Side-chain requirements for a nanobody against a DUF6881 protein

The binding site on the DUF6881 domain-containing protein from Zooshikella ganghwensis mixes aliphatic and aromatic side chains with charged and polar ones. A binder must cover the nonpolar surface without leaving polar groups buried and unpaired. All structures and binding effects described here are computational predictions, and none comes from experimental measurement.

Target sequence, possibly one domain of the full protein: MNYIKARWLHSDKDYPYLIYSEFSEDRYETRKVEVFYNNEYGFASEYKHTAKTRLGLAPIPSIQELQSNPEFEVGILTKEQFENIWITAINQ

Starting nanobody: QVQLVESGGGLVQPGGSLRLSCAASRSLLSIYSVGWYRQAPGKERESVASHTSSGIINYADSVKGRFTISRDNAKNTVYLQMNSLKPEDTAVYYCTTILPFMAERSWGQGTQVTVSS

Predicted complex (target, then binder):
Amino acid sequence: MNYIKARWLHSDKDYPYLIYSEFSEDRYETRKVEVFYNNEYGFASEYKHTAKTRLGLAPIPSIQELQSNPEFEVGILTKEQFENIWITAINQ
Amino acid sequence: QVQLVESGGGLVQPGGSLRLSCAASRSLLSIYSVGWYRQAPGKERESVASHTSSGIINYADSVKGRFTISRDNAKNTVYLQMNSLKPEDTAVYYCTTILPFMAERSWGQGTQVTVSS
Repeated sequence: MNYIKARWLHSDKDYPYLIYSEFSEDRYETRKVEVFYNNEYGFASEYKHTAKTRLGLAPIPSIQELQSNPEFEVGILTKEQFENIWITAINQ
Repeated sequence: QVQLVESGGGLVQPGGSLRLSCAASRSLLSIYSVGWYRQAPGKERESVASHTSSGIINYADSVKGRFTISRDNAKNTVYLQMNSLKPEDTAVYYCTTILPFMAERSWGQGTQVTVSS
């Protein structure tokens, strides 16, 4: 499993500004947490999701490819860092 | 929001070739998964070709060996080279993109391809 944090630099309040993604070796998301500008958390997994959040439809590009886009600032997470955010999102 | 504009459609004889182009409004194609779909009259929209951001390319069985998807990231353009065209390829062709992390596709307006003697 791989874990990343992406800050998405945009001004549309209906879209998240922070995305935390867990994805498998095939680079498809298995869990996701989104943070919206009103500080609302969305989450998604294979079995459960909040109203505005779904697993992505495309494989996650490399960190280098993501960072080549000026709209994204991307960092690597540990499993523990992701789990802490996941627990926060599901207990909201 | 990515805006997509297709071009290059038209009328062509069986066995002919066309090259479709899809211009994107932003320089985001390097991280996008891109694809081509088509919709014939009275049929559902179907996938024709896809090109993931990681470089994986897939084709529908009906077009393998005849169609080639490519992208030019410097020009923010996706292409579909269509060779050995058949009447069955007659459809409106749509360019589509998926931004990483997103559960929704963006679609172009479509371009008509007609293969007829």

Residues are numbered sequentially along each chain, not by an antibody scheme. Each step mutates the incumbent, the best design so far, and is compared with it.

Step 1. Binder Ile98, in CDR3, lies against target Leu57 and Ala58 and is changed to Lys. In this variant, the predicted association is weaker than in the incumbent. No reliable binding arrangement emerges, possibly because a charged amine is poorly suited to these nonpolar neighbors.

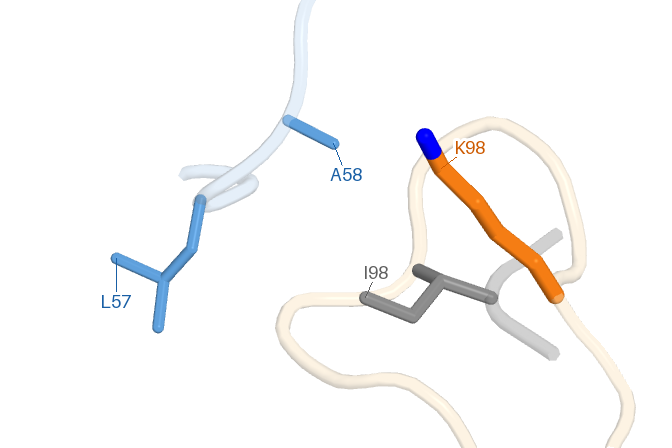
Ile98 to Lys beside target Leu57 and Ala58, with the old side chain gray, the new one orange and target residues blue. In every panel, a dashed line is a polar contact in that particular model; the discussion ignores those that don't recur across predictions.

Step 2. The same Ile98, next to target Leu57 and Ala58, is changed to Phe. The variant is predicted to bind worse. Its placement on the target is uncertain, but the result suggests that hydrophobicity alone is insufficient here and that shape also matters.

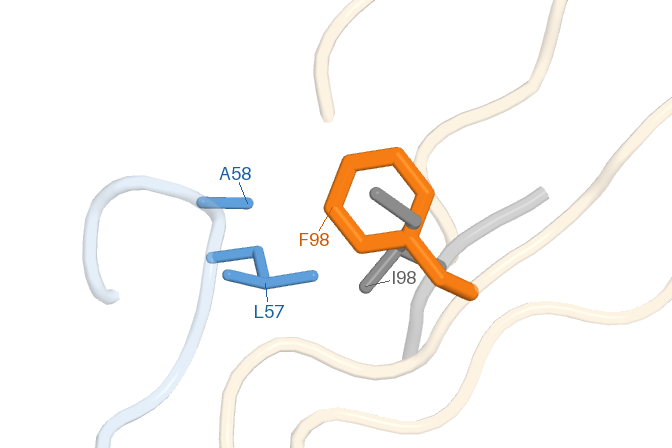
Ile98 to Phe, with target Leu57 and Ala58.

Step 3. The mutations are Thr52 to Tyr in CDR2 and Phe101 to Leu in CDR3. Thr52 contacts target Pro59, while Phe101 sits in a pocket formed by target Ile4, Ala6, Ile19, Ser21, Ile60, Leu66 and Phe72. Following these changes, the complex shows impaired predicted binding. Its geometry is unresolved. Leucine may underfill the pocket, although Tyr52 could also be responsible.

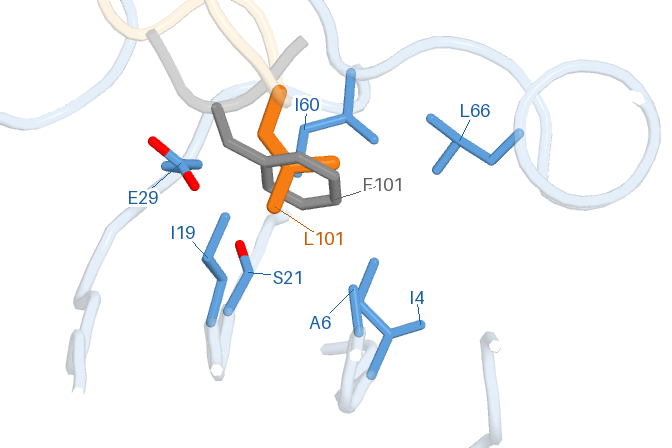
Phe101 to Leu among target residues including Ile4, Ile19, Ile60 and Leu66.

Step 4. Pro100, a CDR3 residue resting against target Pro61 and Leu66, becomes Leu. Predicted affinity rises, and the variant becomes the incumbent. Leu100 keeps Pro61 and reaches Phe72 in place of Leu66. Binder Gln1 and Val2 gain backbone hydrogen bonds to target Tyr15, and binder Arg26 gives up its salt bridge with target Glu71 and meets Trp8. Binder Ile31 loses target Glu65 and Asn69. The benefit may come from leucine's nonpolar reach, from release of proline's backbone constraint, or from these wider adjustments.

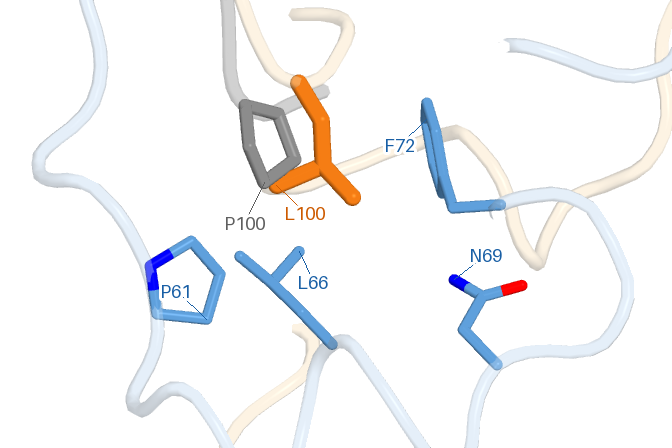
Pro100 to Leu, with target Pro61, Leu66, Asn69 and Phe72.

Step 5. Ile98, now in contact with target Leu57 alone, is changed to Tyr. In this variant, the modelled interaction is weaker than in the incumbent. Tyr98 retains Leu57, but binder Val2 and Ser27 lose hydrogen bonds to target Tyr15 and Glu71, respectively, and Arg26 leaves target Trp8. As with Phe, a ring may be too bulky for this position.

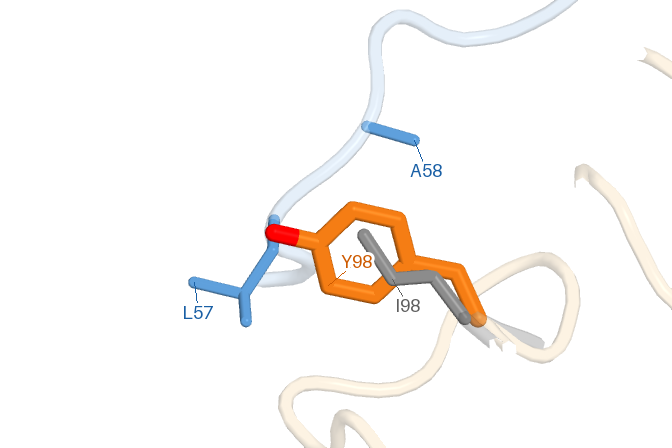
Ile98 to Tyr, with target Leu57 and Ala58.

Step 6. Arg26, in CDR1, lies along target Trp8 and Tyr15 and forms a salt bridge with Asp12. It is mutated to Trp. The variant is expected to bind about as well, and the incumbent stays. Trp26 contacts Trp8, His10, Asp12 and Tyr15, so broader packing plausibly offsets the lost charge pair.

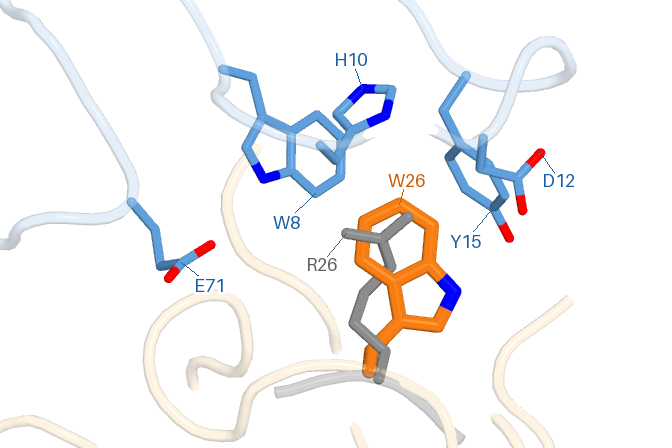
Arg26 to Trp, with target Trp8, His10, Asp12, Tyr15 and Glu71.

Step 7. Phe101 occupies the target's nonpolar pocket, with its backbone hydrogen-bonded to target Lys32, and is changed to Thr. The complex then shows severely impaired binding in the prediction. No dependable structure is obtained. Threonine is small and polar and would probably leave much of the pocket empty. This single mutation indicates that the Phe101 side chain is an anchor.

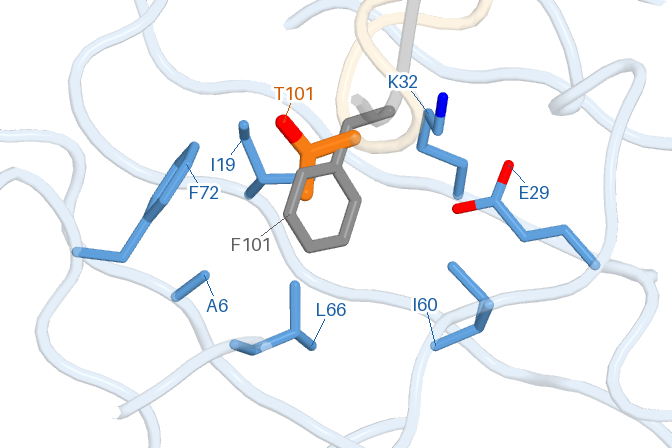
Phe101 to Thr among target residues including Ile19, Lys32, Ile60, Leu66 and Phe72.

Step 8. Arg105, a CDR3 residue that only grazes target Leu57, is replaced by Trp. Computed affinity falls. Trp105 makes no more of Leu57, and the neighboring binder Glu104 loses its hydrogen bond to target Tyr15. The large ring may disturb the loop while burying little target surface.

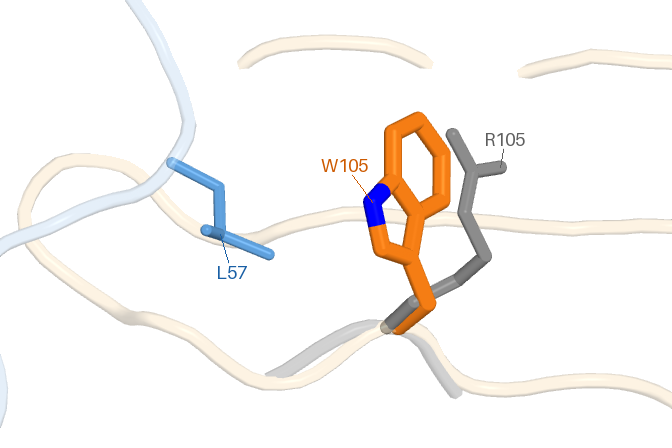
Arg105 to Trp, with target Leu57.

Step 9. Ser53 to Asp, in CDR2, is combined with Phe101 to Ile. Ser53 has marginal contact with target Glu65, and Phe101 fills the pocket. In this variant, the predicted association is much weaker than in the incumbent. The binder cannot be placed reliably. Asp53 might repel Glu65 and isoleucine might fit the pocket poorly, but the two effects cannot be separated.

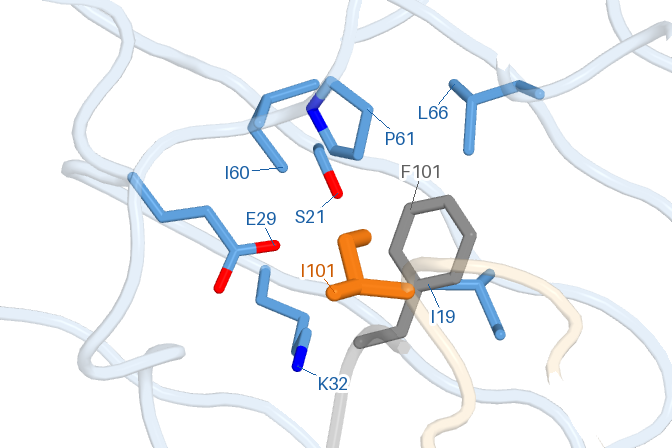
Phe101 to Ile among target residues including Ile19, Ser21, Ile60 and Leu66.

Step 10. Ile98, beside target Leu57, becomes Asp, and the pocket residue Phe101 becomes Tyr. The variant is predicted to bind far worse. No trustworthy arrangement results. Asp98 would bring charge to a nonpolar contact, and Tyr101 would bring a hydroxyl into a mostly hydrophobic cavity. Either could account for the loss.

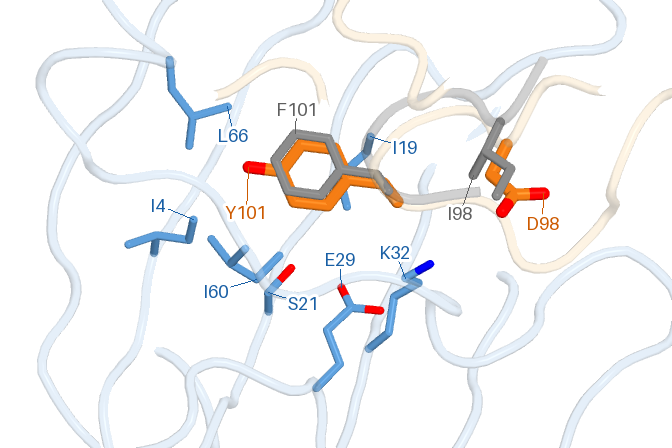
Phe101 to Tyr and Ile98 to Asp, with target residues including Ile4, Ile19, Ile60 and Leu66.

Step 11. Leu29, in CDR1, contacts target Pro70 and Glu71 and forms a backbone hydrogen bond to Asn69. It is changed to Phe. Following this mutation, the complex shows greatly improved predicted binding, and the variant becomes the incumbent. Phe29 preserves those interactions and also lies against Asn69. A flat ring probably covers this target loop more fully, outweighing the contacts that binder Val2 and Met102 lose with target Tyr15.

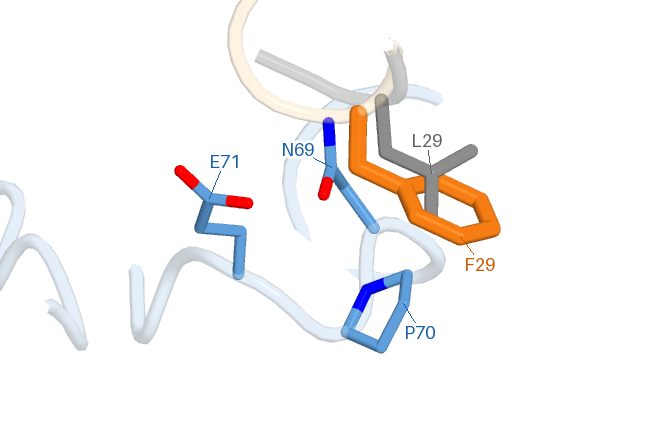
Leu29 to Phe, with target Asn69, Pro70 and Glu71.

Step 12. The mutations are Leu100 to Phe and Ala103 to Ser, both in CDR3. Leu100 touches target Pro61 and Phe72, and Ala103 touches target Arg54. Predicted affinity falls sharply. Ser103 keeps Arg54 and Phe100 adds Ile60 and Leu66, but the binder shifts. Binder Ile31 gains target Asn69 and Phe72, and Phe101 gains target Trp8. However, Gln1 and Arg26 lose target Tyr15, and the salt bridge to Asp12 breaks. The larger ring may displace the binder, though Ser103 could contribute.

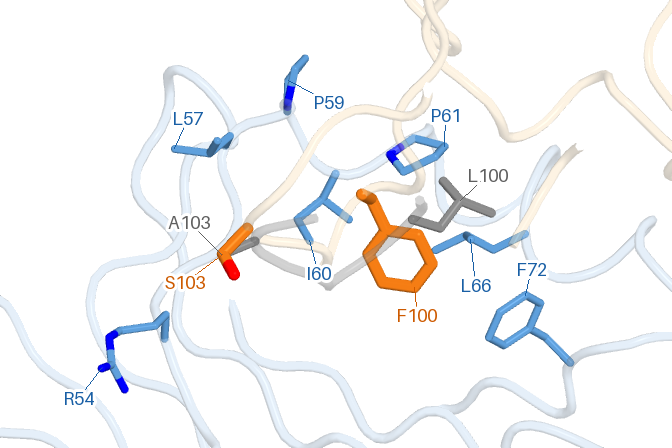
Leu100 to Phe and Ala103 to Ser, with target residues including Arg54, Ile60, Pro61, Leu66 and Phe72.

Step 13. Ser54 to Lys, in CDR2, accompanies Leu100 to Phe. Ser54 skims target Glu65, while Leu100 meets target Pro61 and Phe72. In this variant, the computed interaction is much weaker than in the incumbent. The binding geometry is uncertain. Phe100 is shared with step 12, which makes crowding there a plausible cause, but it is never tested alone.

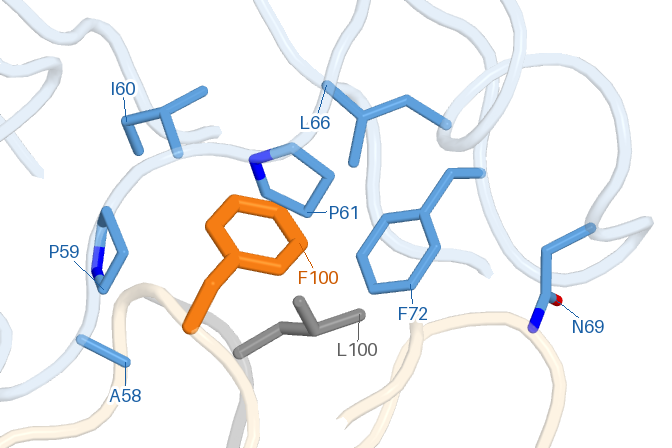
Leu100 to Phe among target residues including Ile60, Pro61, Leu66 and Phe72.

Step 14. Ser27, in CDR1, hydrogen-bonds to target Glu71 and is mutated to Asn. The variant is expected to bind worse. Asn27 still touches Glu71, but the hydrogen bond is gone, probably because the longer side chain cannot put a donor where the serine hydroxyl sits.

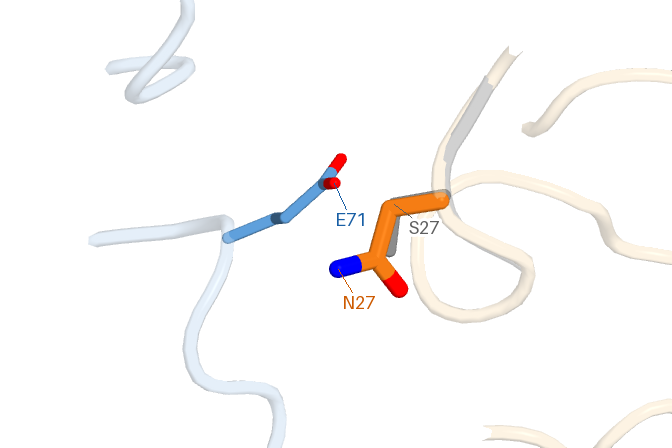
Ser27 to Asn, with target Glu71.

Step 15. Phe29 to Trp is combined with Arg105 to Glu. Phe29 covers target Asn69, Pro70 and Glu71, and Arg105 lightly brushes target Leu57. Following these mutations, the complex shows improved predicted binding, and the variant becomes the incumbent. Trp29 keeps the same partners and the backbone hydrogen bond to Asn69, while Glu105 remains peripheral. The contacts do not explain the gain, and neither mutation can be credited separately.

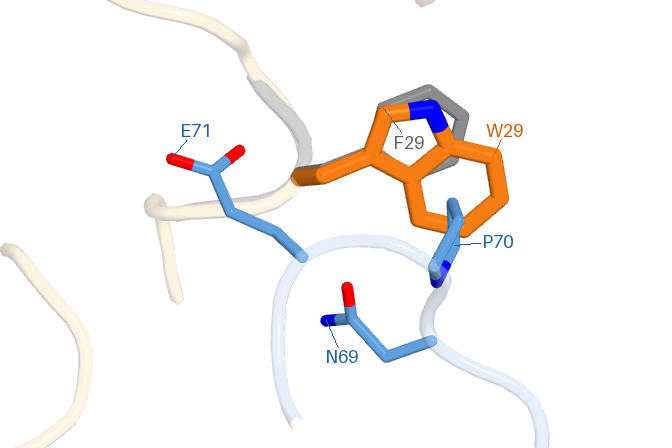
Phe29 to Trp, with target Asn69, Pro70 and Glu71.

Step 16. Ser27, still hydrogen-bonded to target Glu71, is changed to Tyr. Modelled affinity falls steeply. Tyr27 makes only slight contact with Glu71, and binder Trp29 no longer lies against target Asn69. Together with step 14, this suggests that the position needs a short hydrogen-bond donor.

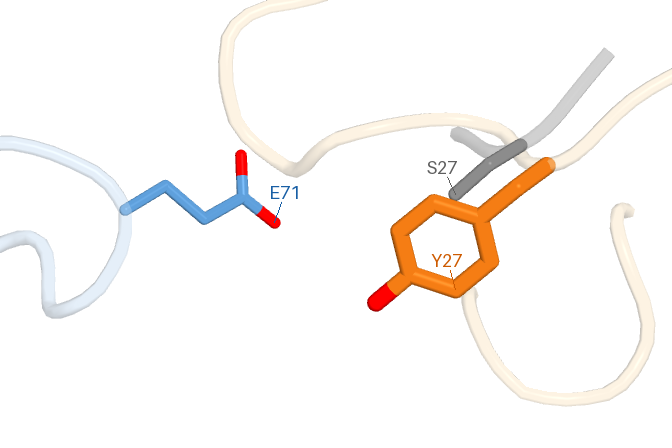
Ser27 to Tyr beside target Glu71, with the old binder laid onto the new pose.

The best design is that of step 15, which carries Leu29 to Trp, Pro100 to Leu and Arg105 to Glu relative to the start. It is predicted to bind far better than the starting nanobody, and its interface is modelled with confidence.

Final sequence: QVQLVESGGGLVQPGGSLRLSCAASRSLWSIYSVGWYRQAPGKERESVASHTSSGIINYADSVKGRFTISRDNAKNTVYLQMNSLKPEDTAVYYCTTILLFMAEESWGQGTQVTVSS

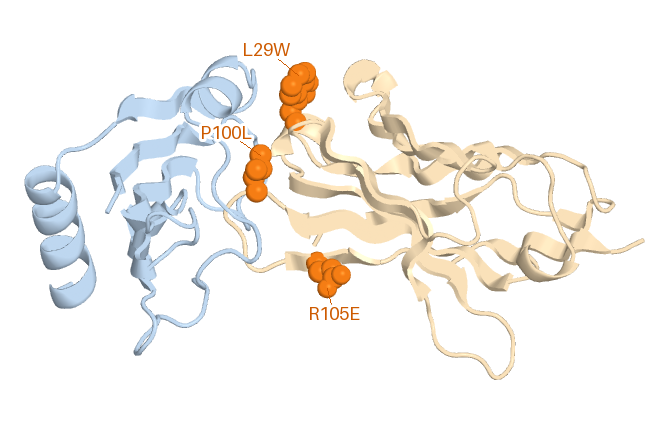
The whole final complex, with the target pale blue, the binder pale orange and side chains that differ from the start shown as orange spheres.

The predictions favor a CDR3 that places Phe101 in the pocket of target Ile4, Ala6, Ile19, Ile60, Leu66 and Phe72, with Leu100 alongside at Pro61 and Phe72. Ile98 is preferred to the charged and aromatic alternatives tried. Binder Met102, which is never varied, adds packing around target Trp8 and Tyr15 and a backbone hydrogen bond to Leu57. In CDR1, the predictions favor an aromatic residue at position 29 over the target's Asn69 to Glu71 loop, and a small serine at 27 to bond with Glu71. Position 26 accepts either Arg or Trp near target Trp8, Asp12 and Tyr15.

The same predictions argue against larger side chains at binder position 27, Trp at 105, and a small polar residue at 101. Leu, Ile or Tyr at 101 and Phe at 100 also appear unfavorable, although each is seen only alongside another mutation.